# Fitting a minibinder to a mixed polar and nonpolar surface

How can a helical binder cover a patch of β-strands where oily side chains lie among hydroxyls and charges? Burying nonpolar surface is generally favorable, but polar groups taken away from water need new partners. Here a 64-residue minibinder meets that problem on General transcription factor II-I repeat domain-containing protein 2 from Chionoecetes opilio.

Target sequence, possibly a single domain: MASNVLSTLRERCQGVRYFSLALDESTDVKDTAQLVIFFRGVTDNLDVVEEFLQLVPLKGTTTGADVLCAVLKCVDEMGLDLAKLSAVTTDGAPAMVGSTKGFASLLTKHCRDLGHQQDIVRFHCIVH

Starting binder: SFEYQERQLQDMINSIGNDKSLSSEERRDKVAYVMPLVITHYASGKYREKRIRLVRILKEIAAQ

Predicted complex (target, then binder):
């Protein structure tokens, strides 16, 4: 039962031509940092796919590298192709937007190191 | 800034719509690239009407 739901989610997300990820960081009632990962993509037929992917508890001090690790794990578990990633949206926290150690910069470098030619558009401050 | 990113998106949409040299496949690919950006940038319910309008415009451009 649960595996059918997960495989259906993967198929919908894998079926897009391009996608973006939106990240939000919050603190739960126990003061544990939580990373929320949202997916927004479009198929070849221009059908919109919007999915909540994961809520990831984070330990200790949250860094851009910690966020990158969590996002890459999510991407791998979902079978997503980073070559299709067109944008990331984060808050303005230094861990997200720092020029060398921020998540967005680290992700961009990671994709370039893998040979993906597409520049990732960075949006921030899309707050509820 | 939000306004800078908003202008960037509008320029991308206008560029696709105004480029008569694009093949149908090229136009659809560019629209497919921009549409997630629009949906993400205007994800808040505050922008629901603008998001719907821009998605409609992008689909119309892709259908040219």
């Amino acid at each position: 039962m649960a595996s059918n739901v997960l495989s259906t989610l993967r198929e919908r997300c894998q079926g897009v031509r391009y996608f973006s990820l939106a990240l939000d960081e919050s603190t739960d009632v126990k003061d544990t940092a939580q990373l929320v990962i949202f997916f927004r993509g479009v198929t070849d037929n221009l059908d919109v796919v919007e999915e909540f992917l994961q809520l990831v508890p984070l330990k200790g001090t949250t860094t851009g590298a910690d966020v990158l690790c969590a996002v890459l794990k999510c991407v791998d578990e979902m079978g997503l192709d980073l070559a299709k990633l067109s944008a990331v949206t984060t808050d303005g926290a230094p861990a997200m937007v720092g020029s060398t150690k921020g998540f967005a910069s680290l992700l961009t470098k990671h994709c370039r190191d893998l040979g993906h030619q597409q520049d990732i558009v960075r949006f921030h401050c899309i707050v509820h | 800034s939000f306004e800078y990113q908003e202008r960037q998106l509008q320029d991308m949409i206008n560029s696709i719509g105004n480029d008569k040299s694009l093949s149908s496949e090229e136009r659809r690919d560019k629209v497919a690239y921009v549409m997630p950006l629009v949906i993400t940038h205007y994800a808040s319910g505050k922008y629901r009407e603008k998001r719907i309008r821009l998605v409609r415009i992008l689909k119309e451009i892709a259908a040219q």

All structures and outcomes here are computed, and none has been tested experimentally. Each step is compared with the working design, the best so far. Target residues are marked as such; all others belong to the binder.

## Step 1: Q5M, R28E and T40I

Q: Is combining Q5M, R28E and T40I harmful or helpful?

A: Very harmful, by prediction. In the starting design, Q5 lies against target F123, R28 grazes target D44 and L46, and T40 hydrogen-bonds to target S20. Isoleucine cannot make that bond, which may matter, but the mutant has no reliably modelled placement to inspect. The starting design stays.

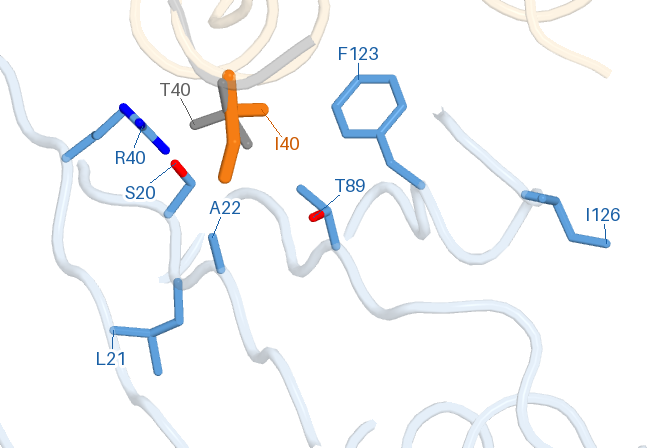
T40I near target S20, T89 and F123, with the old side chain gray, the new one orange and target residues blue. These views use one predicted model apiece and draw its polar contacts as dashes; the description keeps to bonds found in a majority of the models.

## Step 2: G17R and H41F

Q: True or false: relative to the working design, G17R with H41F would favor binding.

A: True, as modelled. On helix 2, H41 only brushes target F123, whereas F41 packs against it. Pairing nonpolar rings is a plausible benefit, though G17R, which makes no lasting target contact, could contribute. Both mutations are carried forward.

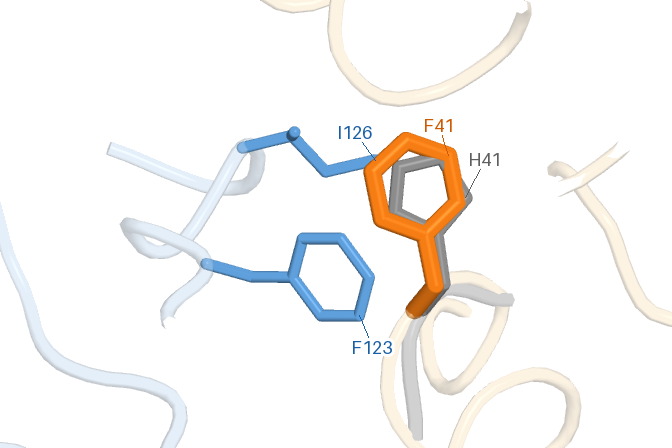
H41F beside target F123 and I126.

## Step 3: S44W and K59W

Q: Do S44W and K59W make the association less stable?

A: Yes, it is predicted to become less stable. Loop residue W44 rests on target V127, which serine hardly reaches. W59 keeps lysine's contact with target L46 and adds a hydrogen bond to its backbone, while M35 loses touch with that leucine. The added contacts do not explain the decline. Neither mutation is kept.

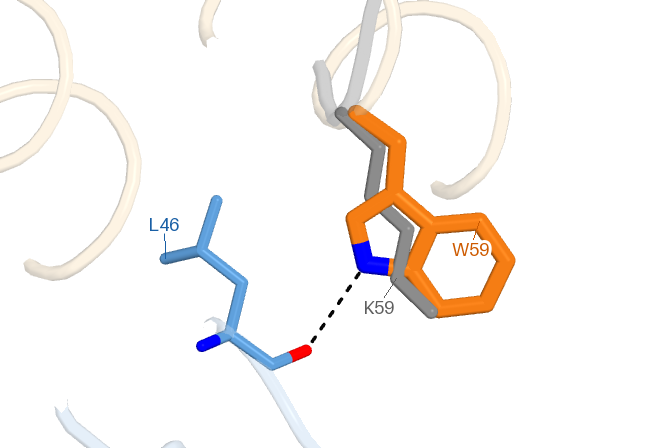
K59W beside target L46.

## Step 4: N14D and R27K

Q: Is N14D with R27K harmful or helpful?

A: Neither, the prediction suggests. These positions make no persistent target contact before or after, which fits the outcome. The working design is unchanged.

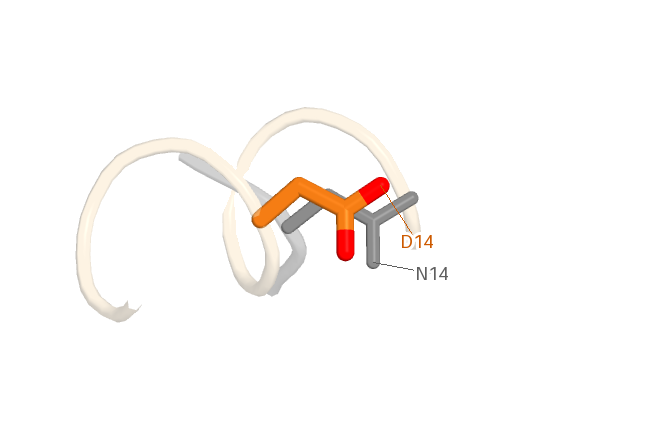
N14D, with no target residue near enough to draw.

## Step 5: D29E, V31Q and T40V

Q: True or false: D29E, V31Q and T40V together would favor binding.

A: False; they are predicted to disfavor it strongly and are dropped. In the working design, D29 forms a salt bridge with target R17, V31 touches target L46, and T40 bonds to target S20. The mutant cannot be placed with confidence. As in step 1, position 40 loses its hydroxyl, making it a suspect, although neither step isolates it.

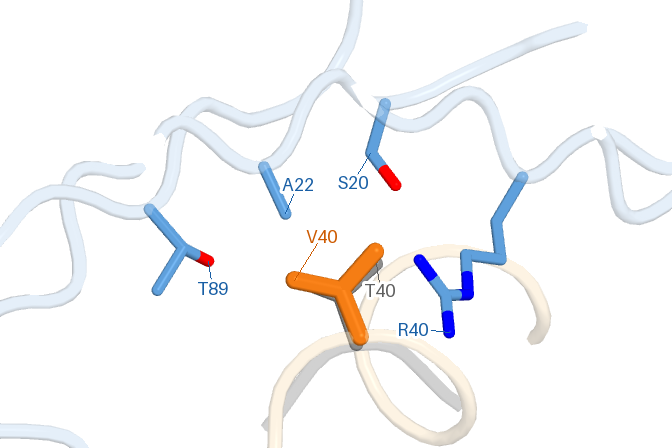
T40V near target S20, A22, R40 and T89.

## Step 6: D29E and F41L

Q: Do D29E and F41L make the association less stable?

A: Yes, computed stability falls. The longer E29 still hydrogen-bonds to target Y18 but loses the salt bridge to target R17, suggesting that reach matters alongside charge. L41 still meets target F123, though without an aromatic ring. Either change could be responsible, and neither is kept.

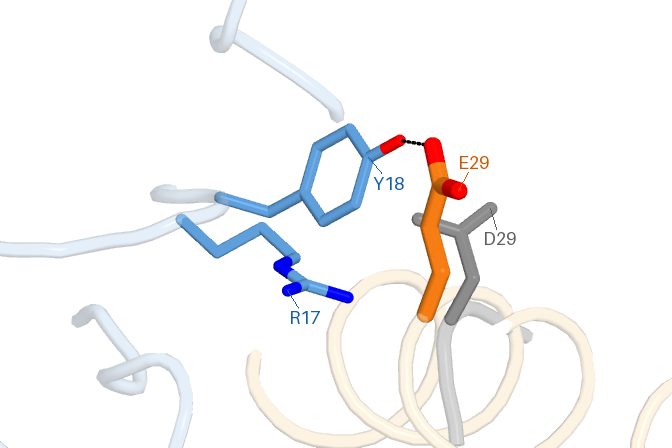
D29E beside target R17 and Y18.

## Step 7: E25D and M35Q

Q: Is E25D with M35Q harmful or helpful?

A: Markedly harmful, as modelled. Shortening E25 removes its salt bridge to target R17. M35 lies against target V42 and L46; glutamine keeps the valine contact but trades packing on the leucine for a backbone hydrogen bond. A polar amide may suit this oily patch poorly. Both mutations are discarded.

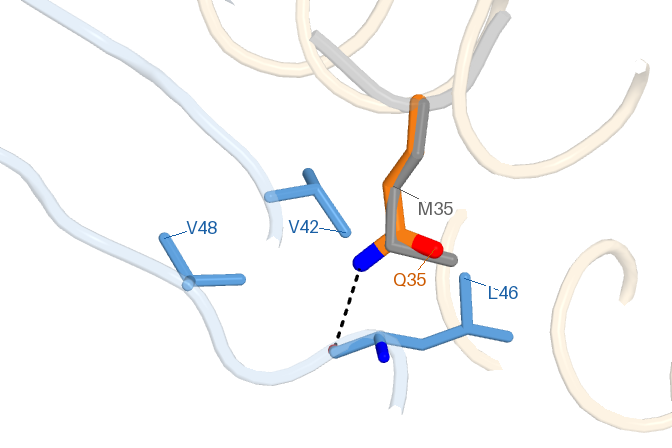
M35Q among target V42, L46 and V48.

## Step 8: S1K and I39V

Q: True or false: S1K with I39V would favor binding.

A: False; predicted binding is essentially unaffected. K1 picks up a contact with target H124, and V39 retains isoleucine's contacts with target R40 and V48. A slightly smaller branched side chain seems tolerable there. The working design stays.

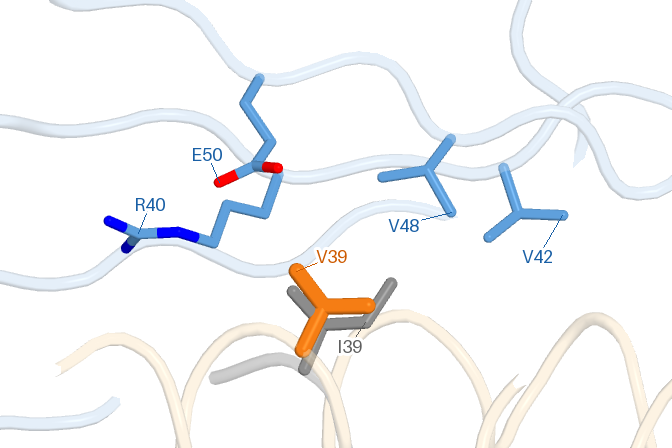
I39V near target R40, V42, V48 and E50.

## Step 9: V31A and A32V

Q: Do V31A and A32V make the association less stable?

A: Yes, much less stable by prediction. A31 no longer reaches target L46, while V32 adds target V42 to its neighbors. Nearby, M35 also loses target L46, and E25 loses its salt bridge. Moving bulk along the helix may disturb how it sits. The pair is dropped.

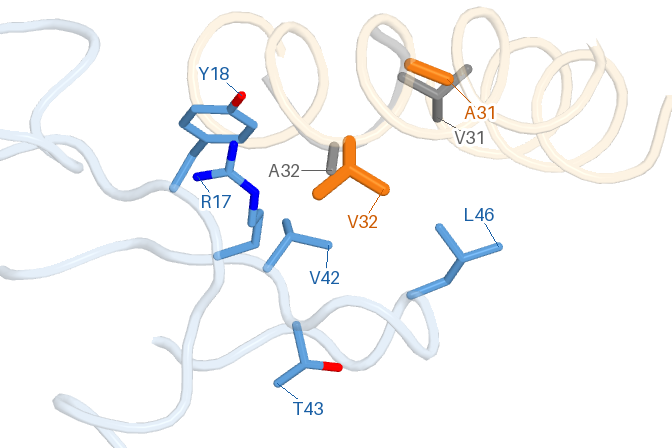
V31A and A32V near target R17, Y18, V42 and L46.

## Step 10: D29Q, Y33H and F41M

Q: Is combining D29Q, Y33H and F41M harmful or helpful?

A: Harmful, according to the prediction. Neutral Q29 replaces the salt bridge to target R17 with a hydrogen bond and loses target Y18. H33 keeps tyrosine's packing but not its bond to the backbone of target D119, while M41 still touches target F123. Poorer polar anchoring may be the cause. None is kept.

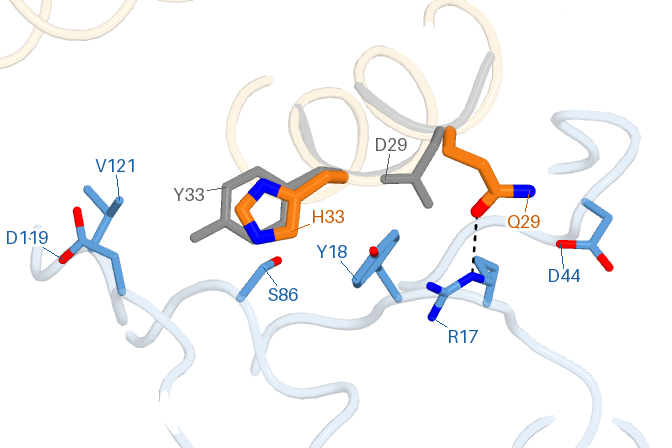
D29Q and Y33H near target R17, Y18, S86 and D119.

## Step 11: S15R, P36L and R53E

Q: True or false: S15R, P36L and R53E together would favor binding.

A: True, and the predicted gain is large. L36 keeps proline's contacts with target Y18, F19, G41 and V42 and extends to target S20 and R40. Leucine also restores a backbone NH, which may steady helix 2. Elsewhere, Q5 gains a bond to the backbone of target R122, while Y33 loses its bond to target D119. Positions 15 and 53 make no lasting target contact, so P36L is the likeliest contributor, though it is not tested alone. All three join the working design.

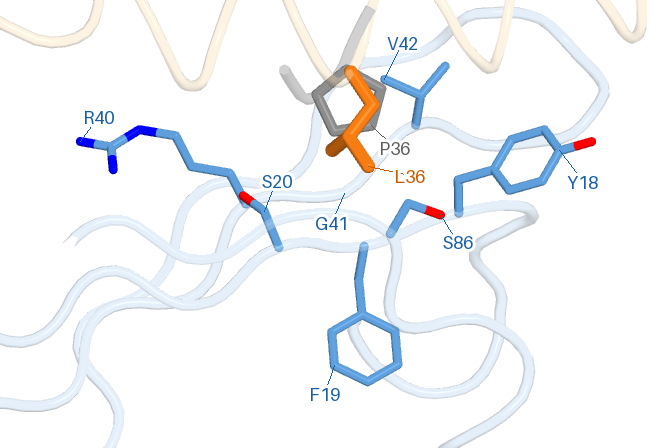
P36L among target Y18, F19, S20, R40, G41 and V42.

## Step 12: A32L, L37I and R51H

Q: Do A32L, L37I and R51H make the association less stable?

A: Yes, modelled stability declines. A32 touches target Y18; leucine also spreads onto target R17, V42, T43 and L46, perhaps crowding V31, which loses its contact. I37 preserves packing with target V121 and F123. H51 gives up the salt bridge to target E50, but also removes a positive charge near target R40. The set is rejected.

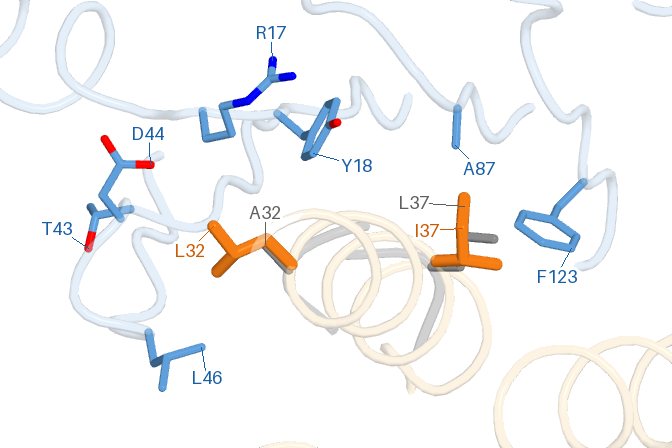
A32L and L37I near target R17, Y18, L46 and F123.

## Step 13: D29N, M35R and L37F

Q: Is combining D29N, M35R and L37F harmful or helpful?

A: Severely harmful, as computed. N29 loses the salt bridge to target R17 and the hydrogen bond to target Y18. R35, like glutamine earlier, bonds to the backbone of target L46 instead of packing against it. F37 adds contacts with target S86 and A87, while Y33 loses target S86. The losses at 29 and 35 are plausible causes. None is kept.

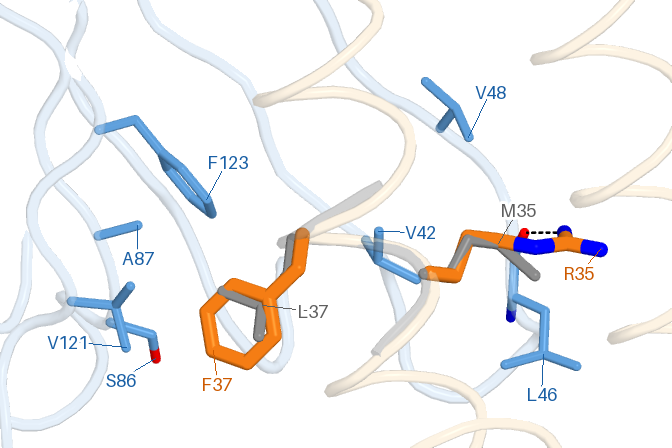
M35R and L37F near target V42, L46, S86 and F123.

## Step 14: N14D, R15E and T40S

Q: True or false: N14D, R15E and T40S together would favor binding.

A: False; binding is expected to stay about the same. Positions 14 and 15 remain without steady target contacts. S40 preserves the hydrogen bond to target S20 and the contact with target F123, supporting the idea that the hydroxyl matters more than threonine's methyl. The working design stays.

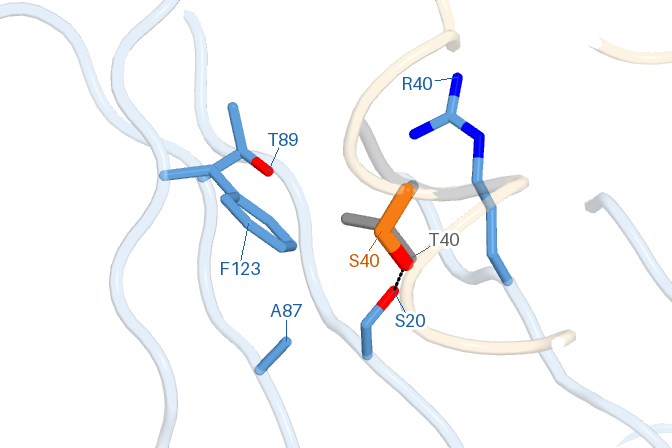
T40S near target S20, T89 and F123.

## Step 15: D29Y and I39P

Q: Do D29Y and I39P make the association less stable?

A: Yes, predicted stability drops sharply. Y29 still bonds to target Y18 but cannot form the salt bridge to target R17. P39 loses target V48, only skims target R40 and may distort the helix. R51 also loses its salt bridge. Both mutations are dropped.

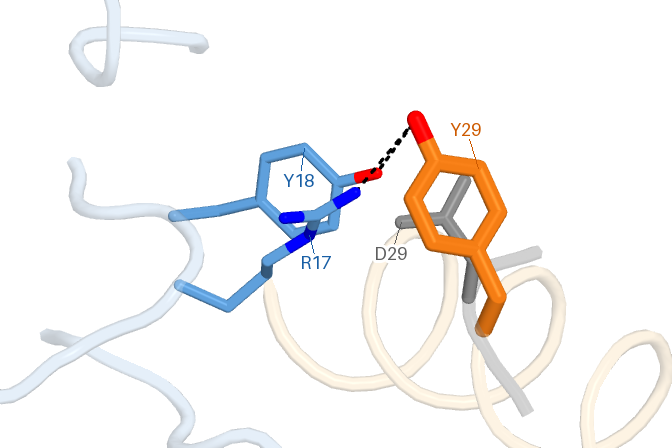
D29Y beside target R17 and Y18.

## Step 16: M35S, L36F and A62P

Q: Is combining M35S, L36F and A62P harmful or helpful?

A: Very harmful, as modelled. The short S35 scarcely reaches target V42 and L46. F36 exchanges contacts with target R40 and G41 for target S86 and A87. P62 loses a faint contact with target L46 and may disrupt helix 3. These effects cannot be separated, and none of the mutations is kept.

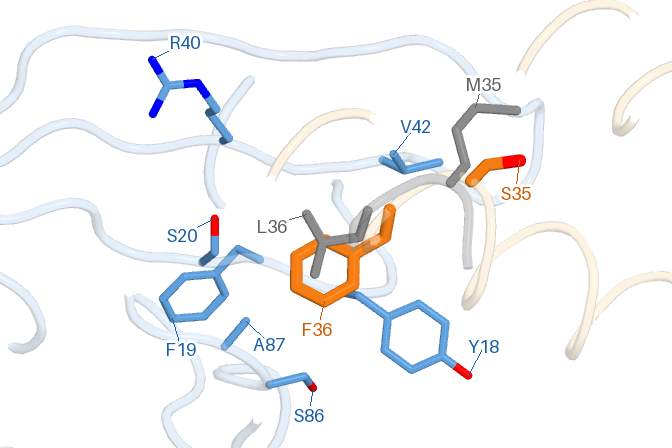
M35S and L36F near target Y18, F19, S20, V42 and S86.

## The final design

The best design comes from step 11. It carries S15R, G17R, P36L, H41F and R53E, and its confidently modelled interface is predicted to be far better than the starting one.

Final binder: SFEYQERQLQDMINRIRNDKSLSSEERRDKVAYVMLLVITFYASGKYREKRIELVRILKEIAAQ

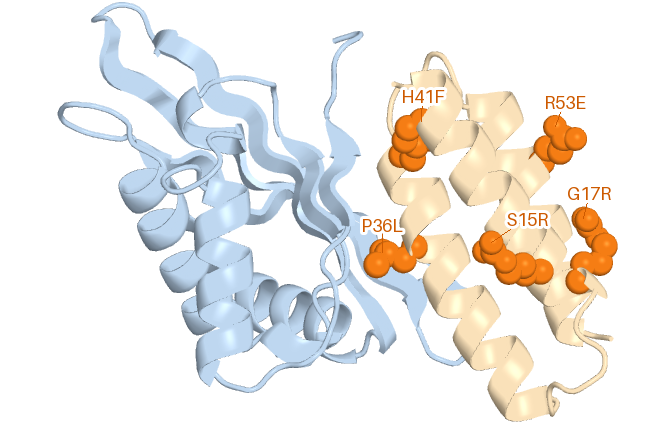
The final complex, with the target pale blue, the binder pale orange and side chains that differ from the start as orange spheres.

## What this target wants

Helix 2 carries most of the interface. The predictions favor a nonpolar face with leucine at 36 across the target's strands, methionine at 35 and valine at 31 against target L46, and leucine at 37 and phenylalanine at 41 against target F123. They prefer a small alanine at 32 and accept isoleucine or valine at 39.

They also favor polar anchors: aspartate at 29 for target R17 and Y18, and threonine or serine at 40 for target S20. Because the mutations come in groups, each preference is an inference.

Designs fare worse in prediction when they replace D29, remove the hydroxyl at 40, make 35 polar, enlarge 32 or put proline into a helix. Extra contacts from bulky side chains do not guarantee better predicted binding.